# Ranking minibinder variants against a COX assembly mitochondrial protein

A helix-borne phenylalanine offered its aromatic ring at this site on the target, a COX assembly mitochondrial protein from Pancrustacea (possibly one domain of it). The binder was a helical miniprotein of 84 residues.

Target sequence: MVSKGELSTETPLFNPHGLGDPNDRSLRKVEVEVLIPKKMREKAKAEKCTTEVADFHACCKENGLTLVFSCQKENQKMKDCLAHWYNDEGFKKLCREEYLNERSNYRLTGKKTSERIKRM

Starting binder: SYFKRRIKELLMALQAVMKVIELEEAKEKLKETLTSIINQAKALMREIQEELDEGGEEDPELKDLYAQADVLKNASQYLLDELN

Predicted structure:
């Protein structure tokens, strides 16, 4: 005897722009190994390691031709900060959720996040 | 030496980019040049690492050249990110 009367709350098979299922939460290998790490690096530079990035950039501007000698310490401090956040599991989870939400929105609307921001 | 010459060539290319990067009309050519510098710096780092691995030696000059190439790569990447 098969159970009856239960309503499925499964997400619909919906692909409004041919870009994939907006409700899919699975990750492809390239997303796990390339795209999410790229997002993590960009977000850490923008939000977590701002001083270290700014110090490195200022060092490079000030030293010109000597930057390969004079800015090694600033380069290392920047790399250490980025490596810290790359290995932070909470930060990784945050970036993964942001990536999936942006992908879901892109699949729903056909528009990437940067295009939406430009309207402002 | 060989590595020092290659680093100097990439540094001179980066300097040329830095002199003209404020010129809007050169933006796409600058992106191409910066990408080339980054790729060559990465290749140089691999070659230096292979030399360190093959020798099985602590060589402070090779380690310093590796660090120089890494600075060059990251400085170039920063400028490329600014253009994008």
């Amino acid at each position: 005897m098969v159970s009856k009367g239960e309503l499925s709350t499964e997400t619909p098979l919906f692909n409004p722009h041919g870009l994939g299922d907006p409700n899919d939460r699975s990750l492809r290998k390239v997303e796990v190994e390339v795209l999410i790490p790229k997002k993590m690096r960009e977000k850490a530079k923008a939000e977590k390691c701002t001083t270290e990035v700014a110090d490195f950039h200022a060092c490079c501007k000030e030293n010109g031709l000597t930057l390969v000698f004079s800015c090694q310490k600033e380069n290392q401090k920047m790399k250490d900060c980025l490596a810290h956040w790359y290995n932070d599991e909470g930060f990784k989870k945050l970036c993964r959720e942001e990536y999936l939400n942006e992908r879901s929105n892109y699949r729903l609307t056909g528009k990437k996040t940067s295009e939406r921001i430009k309207r402002m | 030496s060989y590595f020092k010459r290659r680093i100097k060539e990439l540094l001179m290319a980066l300097q040329a980019v830095m002199k003209v990067i404020e010129l809007e009309e050169a933006k796409e050519k600058l992106k191409e040049t910066l990408t080339s510098i980054i790729n060559q710096a990465k290749a140089l780092m691999r070659e230096i690492q292979e030399e360190l691995d093959e020798g099985g030696e602590e060589d402070p000059e090779l380690k310093d050249l590796y660090a120089q190439a890494d600075v060059l790569k990251n400085a170039s990447q920063y400028l490329l990110d600014e253009l994008n």

All structures and binding changes here were computed, and none was checked by experiment.

In the starting model, that phenylalanine, target F56, met V71, N74 and A75 on binder helix 3. The same helix set D70 against target N75 and K79, and Y78 against target H57, while helix 1 reached target L65 and V68. Each candidate was compared with the parent sequence, meaning the best design up to that point.

## Candidate 1: L11W/Q15L

Computationally, the binder carrying L11W/Q15L bound less well than the parent sequence. Both helix 1 positions kept their partners, and the tryptophan added target T66 and F69. Binder M18 gained target L67, while binder V71 lost target C71. The bulky ring may have fitted less comfortably than leucine despite its wider reach, but neither mutation was tested alone.

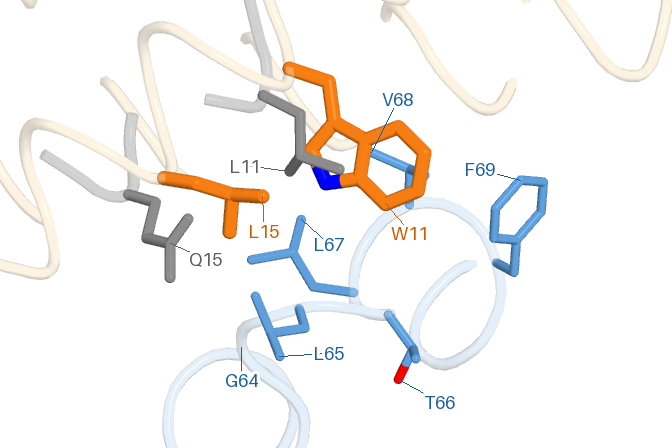
L11W/Q15L beside target L65, T66, V68 and F69, with old side chains gray, new ones orange and target residues blue. Throughout, dashed lines are the polar contacts of just the one model drawn; the text goes by what most predictions agree on, which may be fewer bonds.

## Candidate 2: L11Q/Q15M

With L11Q/Q15M present, predicted binding appeared diminished. Binder Q11 stayed against target V68 but traded packing on target L65 for a hydrogen bond to its backbone. Binder M15 spread over target G64, L65 and L67. Burying an amide costs it contact with water, so glutamine plausibly suited this greasy patch less than leucine did.

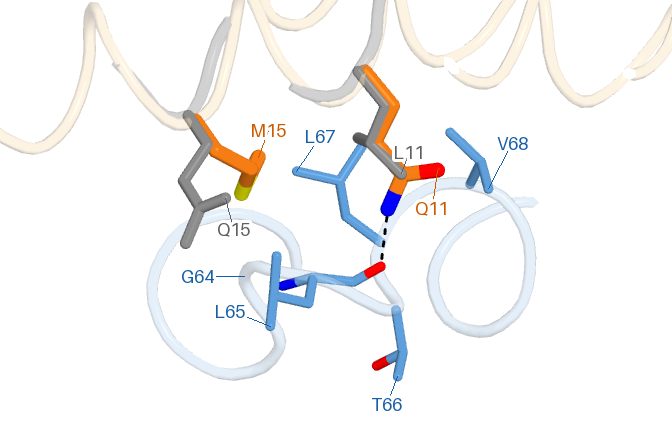
L11Q/Q15M with the target stretch from G64 to V68.

## Candidate 3: M12Q/Y78F

Once M12Q/Y78F was in the sequence, computed affinity was about unchanged, and the parent sequence stayed. Binder position 12 had no stable partner either way. F78 lost the tyrosine's hydrogen bond to target H57 but still lay against it and reached target K61. The salt bridge from binder D81 to target K45 also disappeared, suggesting that neither polar link was essential.

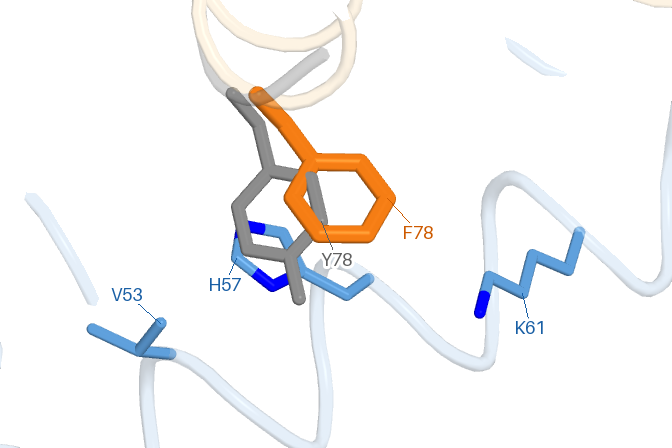
Y78F near target V53, H57 and K61.

## Candidate 4: A75G

For the A75G variant, modelled binding was weaker than that of the parent sequence. The alanine on binder helix 3 had rested on target F56, whereas glycine only grazed F56 and C60. Removing the methyl probably cost hydrophobic packing, and glycine's flexibility may also have loosened the helix.

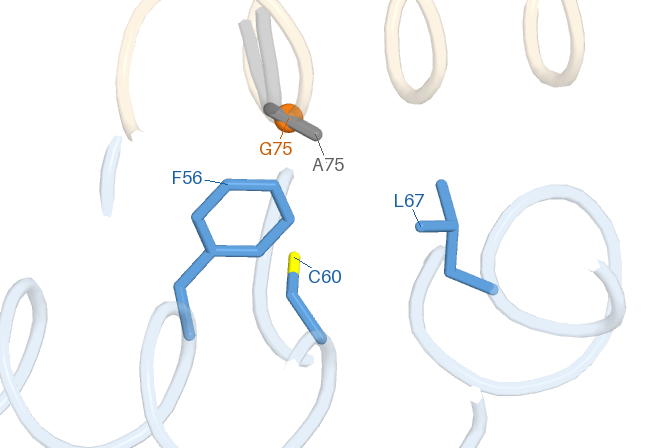
A75G facing target F56, C60 and L67.

## Candidate 5: T35I/Q68M

The predicted binding outlook for T35I/Q68M was neutral. Binder position 35, on helix 2, made no lasting target contact. On helix 3, methionine covered target V68 and F69 as glutamine had, so a greasier side chain of similar length brought no evident benefit.

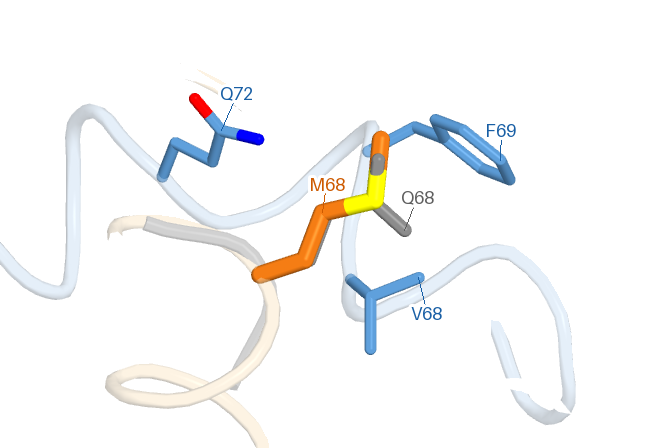
Q68M alongside target V68, F69 and Q72.

## Candidate 6: D70G/Y78S

The computed affinity of D70G/Y78S came out far behind the parent sequence. Binder D70 had formed a salt bridge with target K79 and a hydrogen bond with target N75, and binder Y78 had engaged target H57. The variant could not be placed reliably, leaving its contacts unknown. Losing the carboxylate, the ring or both could account for the drop.

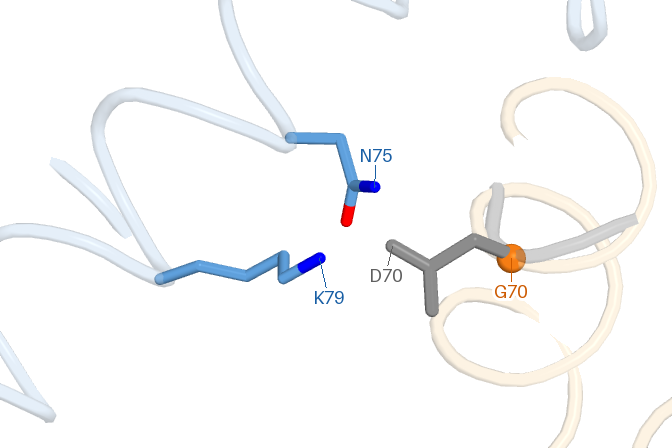
D70G near target N75 and K79, with the variant superimposed on the parent's pose.

## Candidate 7: A67S/D70Q

In the calculations, the binder carrying A67S/D70Q compared unfavorably with the parent sequence. Binder A67 had leaned on target Q72, a helical turn from binder D70. No dependable binding geometry emerged. Glutamine can hydrogen bond but has no charge to pair with target K79, a plausible cause, although the serine may have contributed.

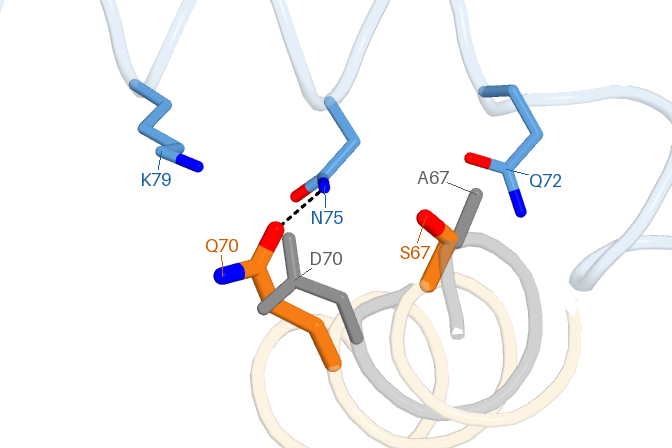
A67S/D70Q with target Q72, N75 and K79.

## Candidate 8: Q15N/G56E

In the presence of Q15N/G56E, modelled binding appeared unaffected. The shorter amide at binder position 15 still touched target L65, and binder loop position 56 had no steady partner before or after. Binder V71 lost target C71, apparently at little cost.

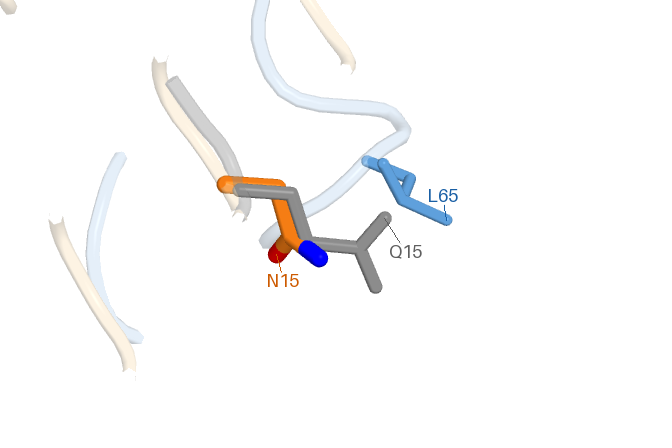
Q15N next to target L65.

## Candidate 9: Q15V/A75Y

With Q15V/A75Y installed, predicted affinity was higher, and this became the parent sequence. Where alanine had reached only target F56, binder Y75 lay across target F56, H57 and C60. Binder V15 kept the contact with target L65, and binder L11 and M18 both picked up target L67.

The ring probably covered surface that a methyl left open, while valine gave the target leucine a nonpolar neighbor. Because the mutations arrived together, the credit could not be divided.

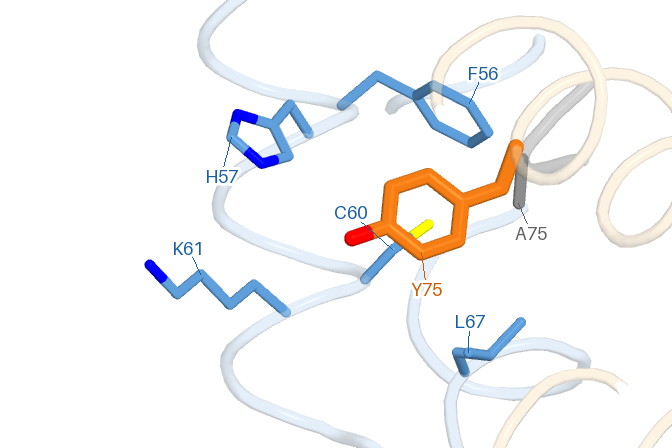
A75Y among target F56, H57, C60, K61 and L67.

## Candidate 10: Y78N

For Y78N, computed binding was far weaker than that of the new parent sequence. Binder Y78 had contacted target V53 and H57 and hydrogen bonded to the histidine; the variant gave no trustworthy pose. Since phenylalanine had been tolerated in candidate 3, the likely loss was the broad aromatic surface, which a short amide cannot supply.

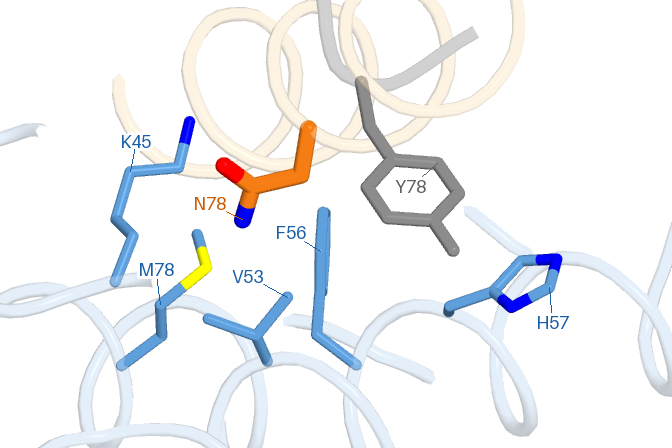
Y78N overlaid on the parent's pose, near target V53, F56 and H57.

## Candidate 11: M12V/V15L

The binding forecast for M12V/V15L was neutral, and neither mutation was kept. Binder position 12 lost a glancing contact with target L65, while L15 touched target G64 as well as L65. The additional reach seemed to offer nothing over valine.

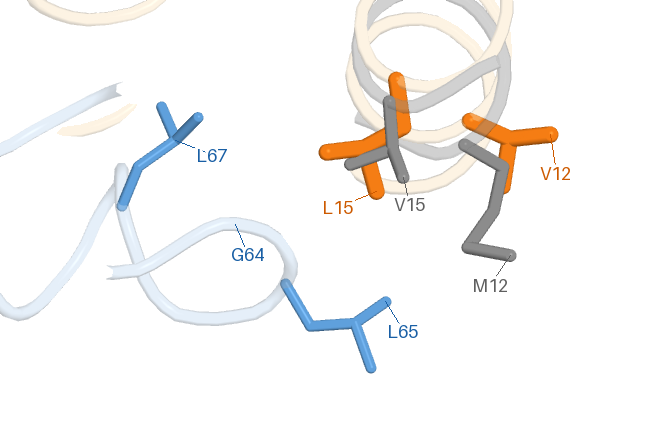
M12V/V15L beside target G64, L65 and L67.

## Candidate 12: K29E/D81T

The predicted affinity of K29E/D81T came out ahead of the parent sequence, and both mutations were carried forward. Binder position 29, on helix 2, had no stable target contact, and threonine ended the by now marginal contact between binder D81 and target K45. Binder Y78 also lost target V53 and its hydrogen bond to target H57. These contacts did not explain the gain.

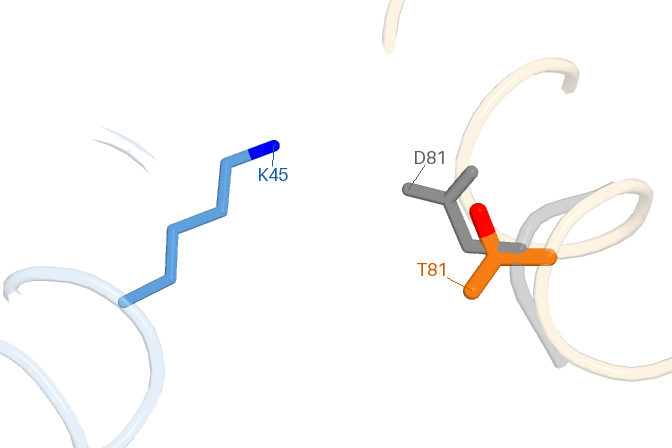
D81T with target K45.

## Candidate 13: Q68L/D70W

Computationally, the binder carrying Q68L/D70W bound far less well than the parent sequence. Binder Q68 had lain against target V68 and F69, and binder D70 had paired with target N75 and K79. The variant's placement was too uncertain to read contacts from. Replacing a small acid with a bulky neutral ring beside a lysine seemed the likelier problem, though leucine's part was not isolated.

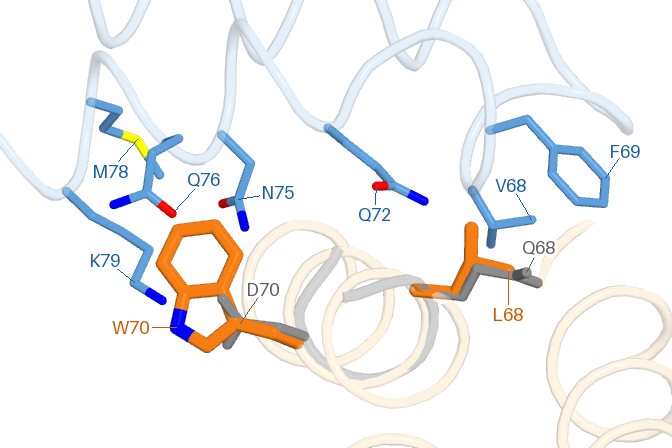
Q68L/D70W mapped onto the parent's pose, with target V68, F69, N75 and K79.

## Candidate 14: Q68M

With Q68M alone, predicted binding appeared unchanged. Methionine again kept glutamine's contacts with target V68 and F69, echoing candidate 5. Either long, flexible side chain seemed able to provide this packing, and the binder retained glutamine.

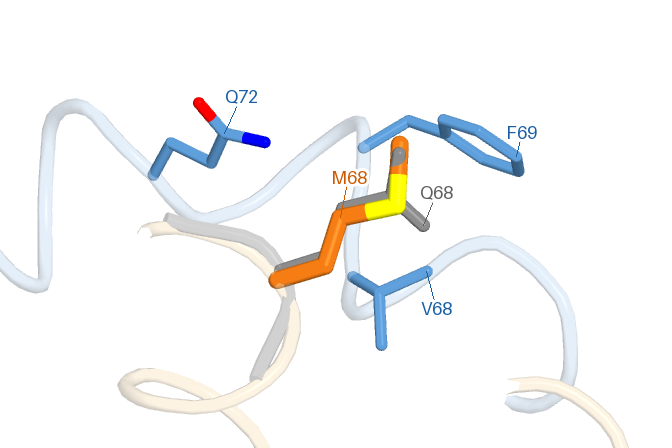
Q68M by target V68, F69 and Q72.

## Candidate 15: E22D

Once E22D was introduced, computed affinity rose, making this the parent sequence. The glutamate, in a binder loop, had only brushed target K61, and aspartate made no persistent contact. The interface thus offered no explanation. A shorter acid might have suited the loop's shape, but that remained conjecture.

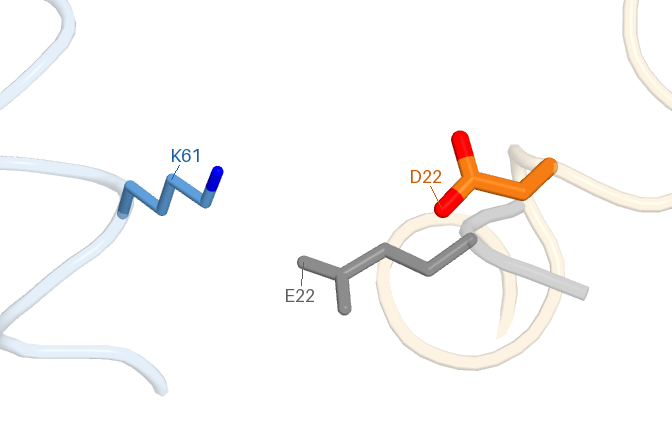
E22D and target K61.

## Candidate 16: V71L/Y78Q

The V71L/Y78Q variant was predicted to bind much more weakly than the parent sequence. Binder V71 had nestled among target F56, L67, V68, Q72 and N75, with binder Y78 against target H57. No reliable complex was obtained. Leucine may have crowded the valine's niche, but candidate 10 suggested that losing the ring at position 78 could have been enough.

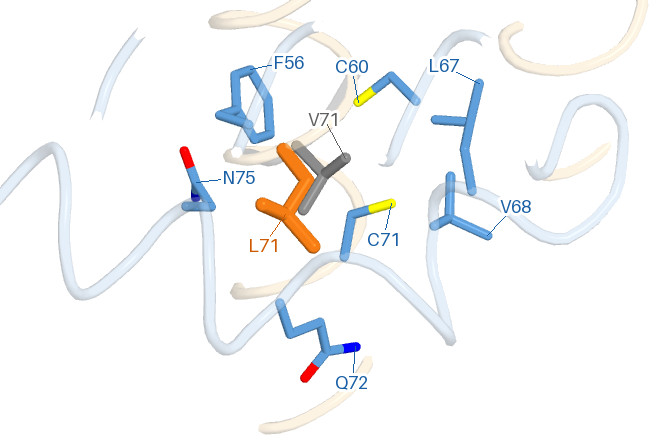
V71L placed on the parent's pose, amid target F56, L67, V68, Q72 and N75.

## Candidate 17: V20I/L23A

The modelled outlook for V20I/L23A was neutral, so the parent sequence stood. Neither binder position 20 on helix 1 nor position 23 in the following loop held a target contact before or after, consistent with the lack of effect.

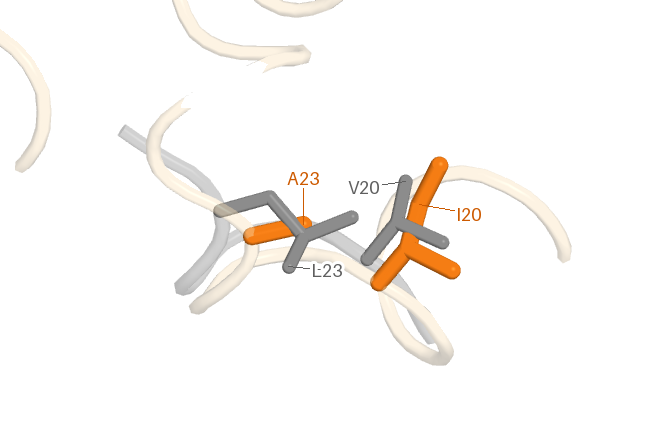
V20I/L23A, with no target residue close enough to draw.

## Candidate 18: K8A

Set against the parent sequence, the computed affinity of K8A came out even, and the mutation was not adopted. Neither lysine nor alanine at this helix 1 position steadily engaged the target, so the charge appeared dispensable.

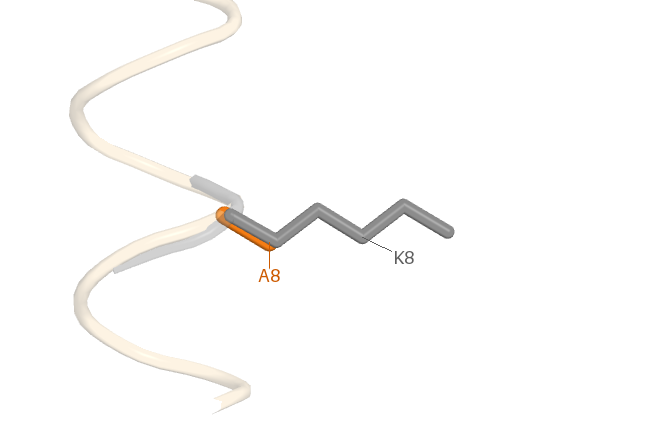
K8A, with no target residue within drawing range.

## The best design and what the target favored

Candidate 15 was the best overall, carrying Q15V/E22D/K29E/A75Y/D81T. Its predicted binding was far better than that of the starting binder, and its interface was modelled with confidence.

Final binder: SYFKRRIKELLMALVAVMKVIDLEEAKEELKETLTSIINQAKALMREIQEELDEGGEEDPELKDLYAQADVLKNYSQYLLTELN

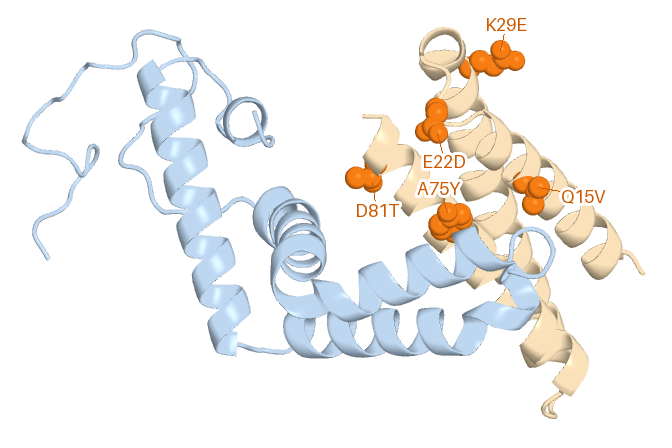
The whole final complex, with the target pale blue, the binder pale orange and side chains that differ from the start as orange spheres.

The predictions favored an interface carried by binder helix 3. That meant a compact valine at 71, a tyrosine at 75 across target F56, H57 and C60, and an aromatic ring at 78 against target H57, where the hydroxyl seemed optional. Polar contacts bordered this packing: binder D70 paired with target K79 and N75, while binder D64 and N74, neither of them varied, hydrogen bonded to target Q72 and N75 respectively. Glutamine or methionine served at binder position 68.

On helix 1, the favored arrangement put binder L11, V15 and M18 over the hydrophobic patch of target L65, L67 and V68, with leucine also tolerated at 15. Binder D22 and the E29/T81 pair were favored for reasons the contacts did not reveal.

The clearest things to avoid in the binder were glycine at 75 and asparagine at 78. With less certainty, because the mutations came in pairs, the predictions also disfavored serine or glutamine at 78, loss of the acid at 70, tryptophan or glutamine at 11, and leucine at 71.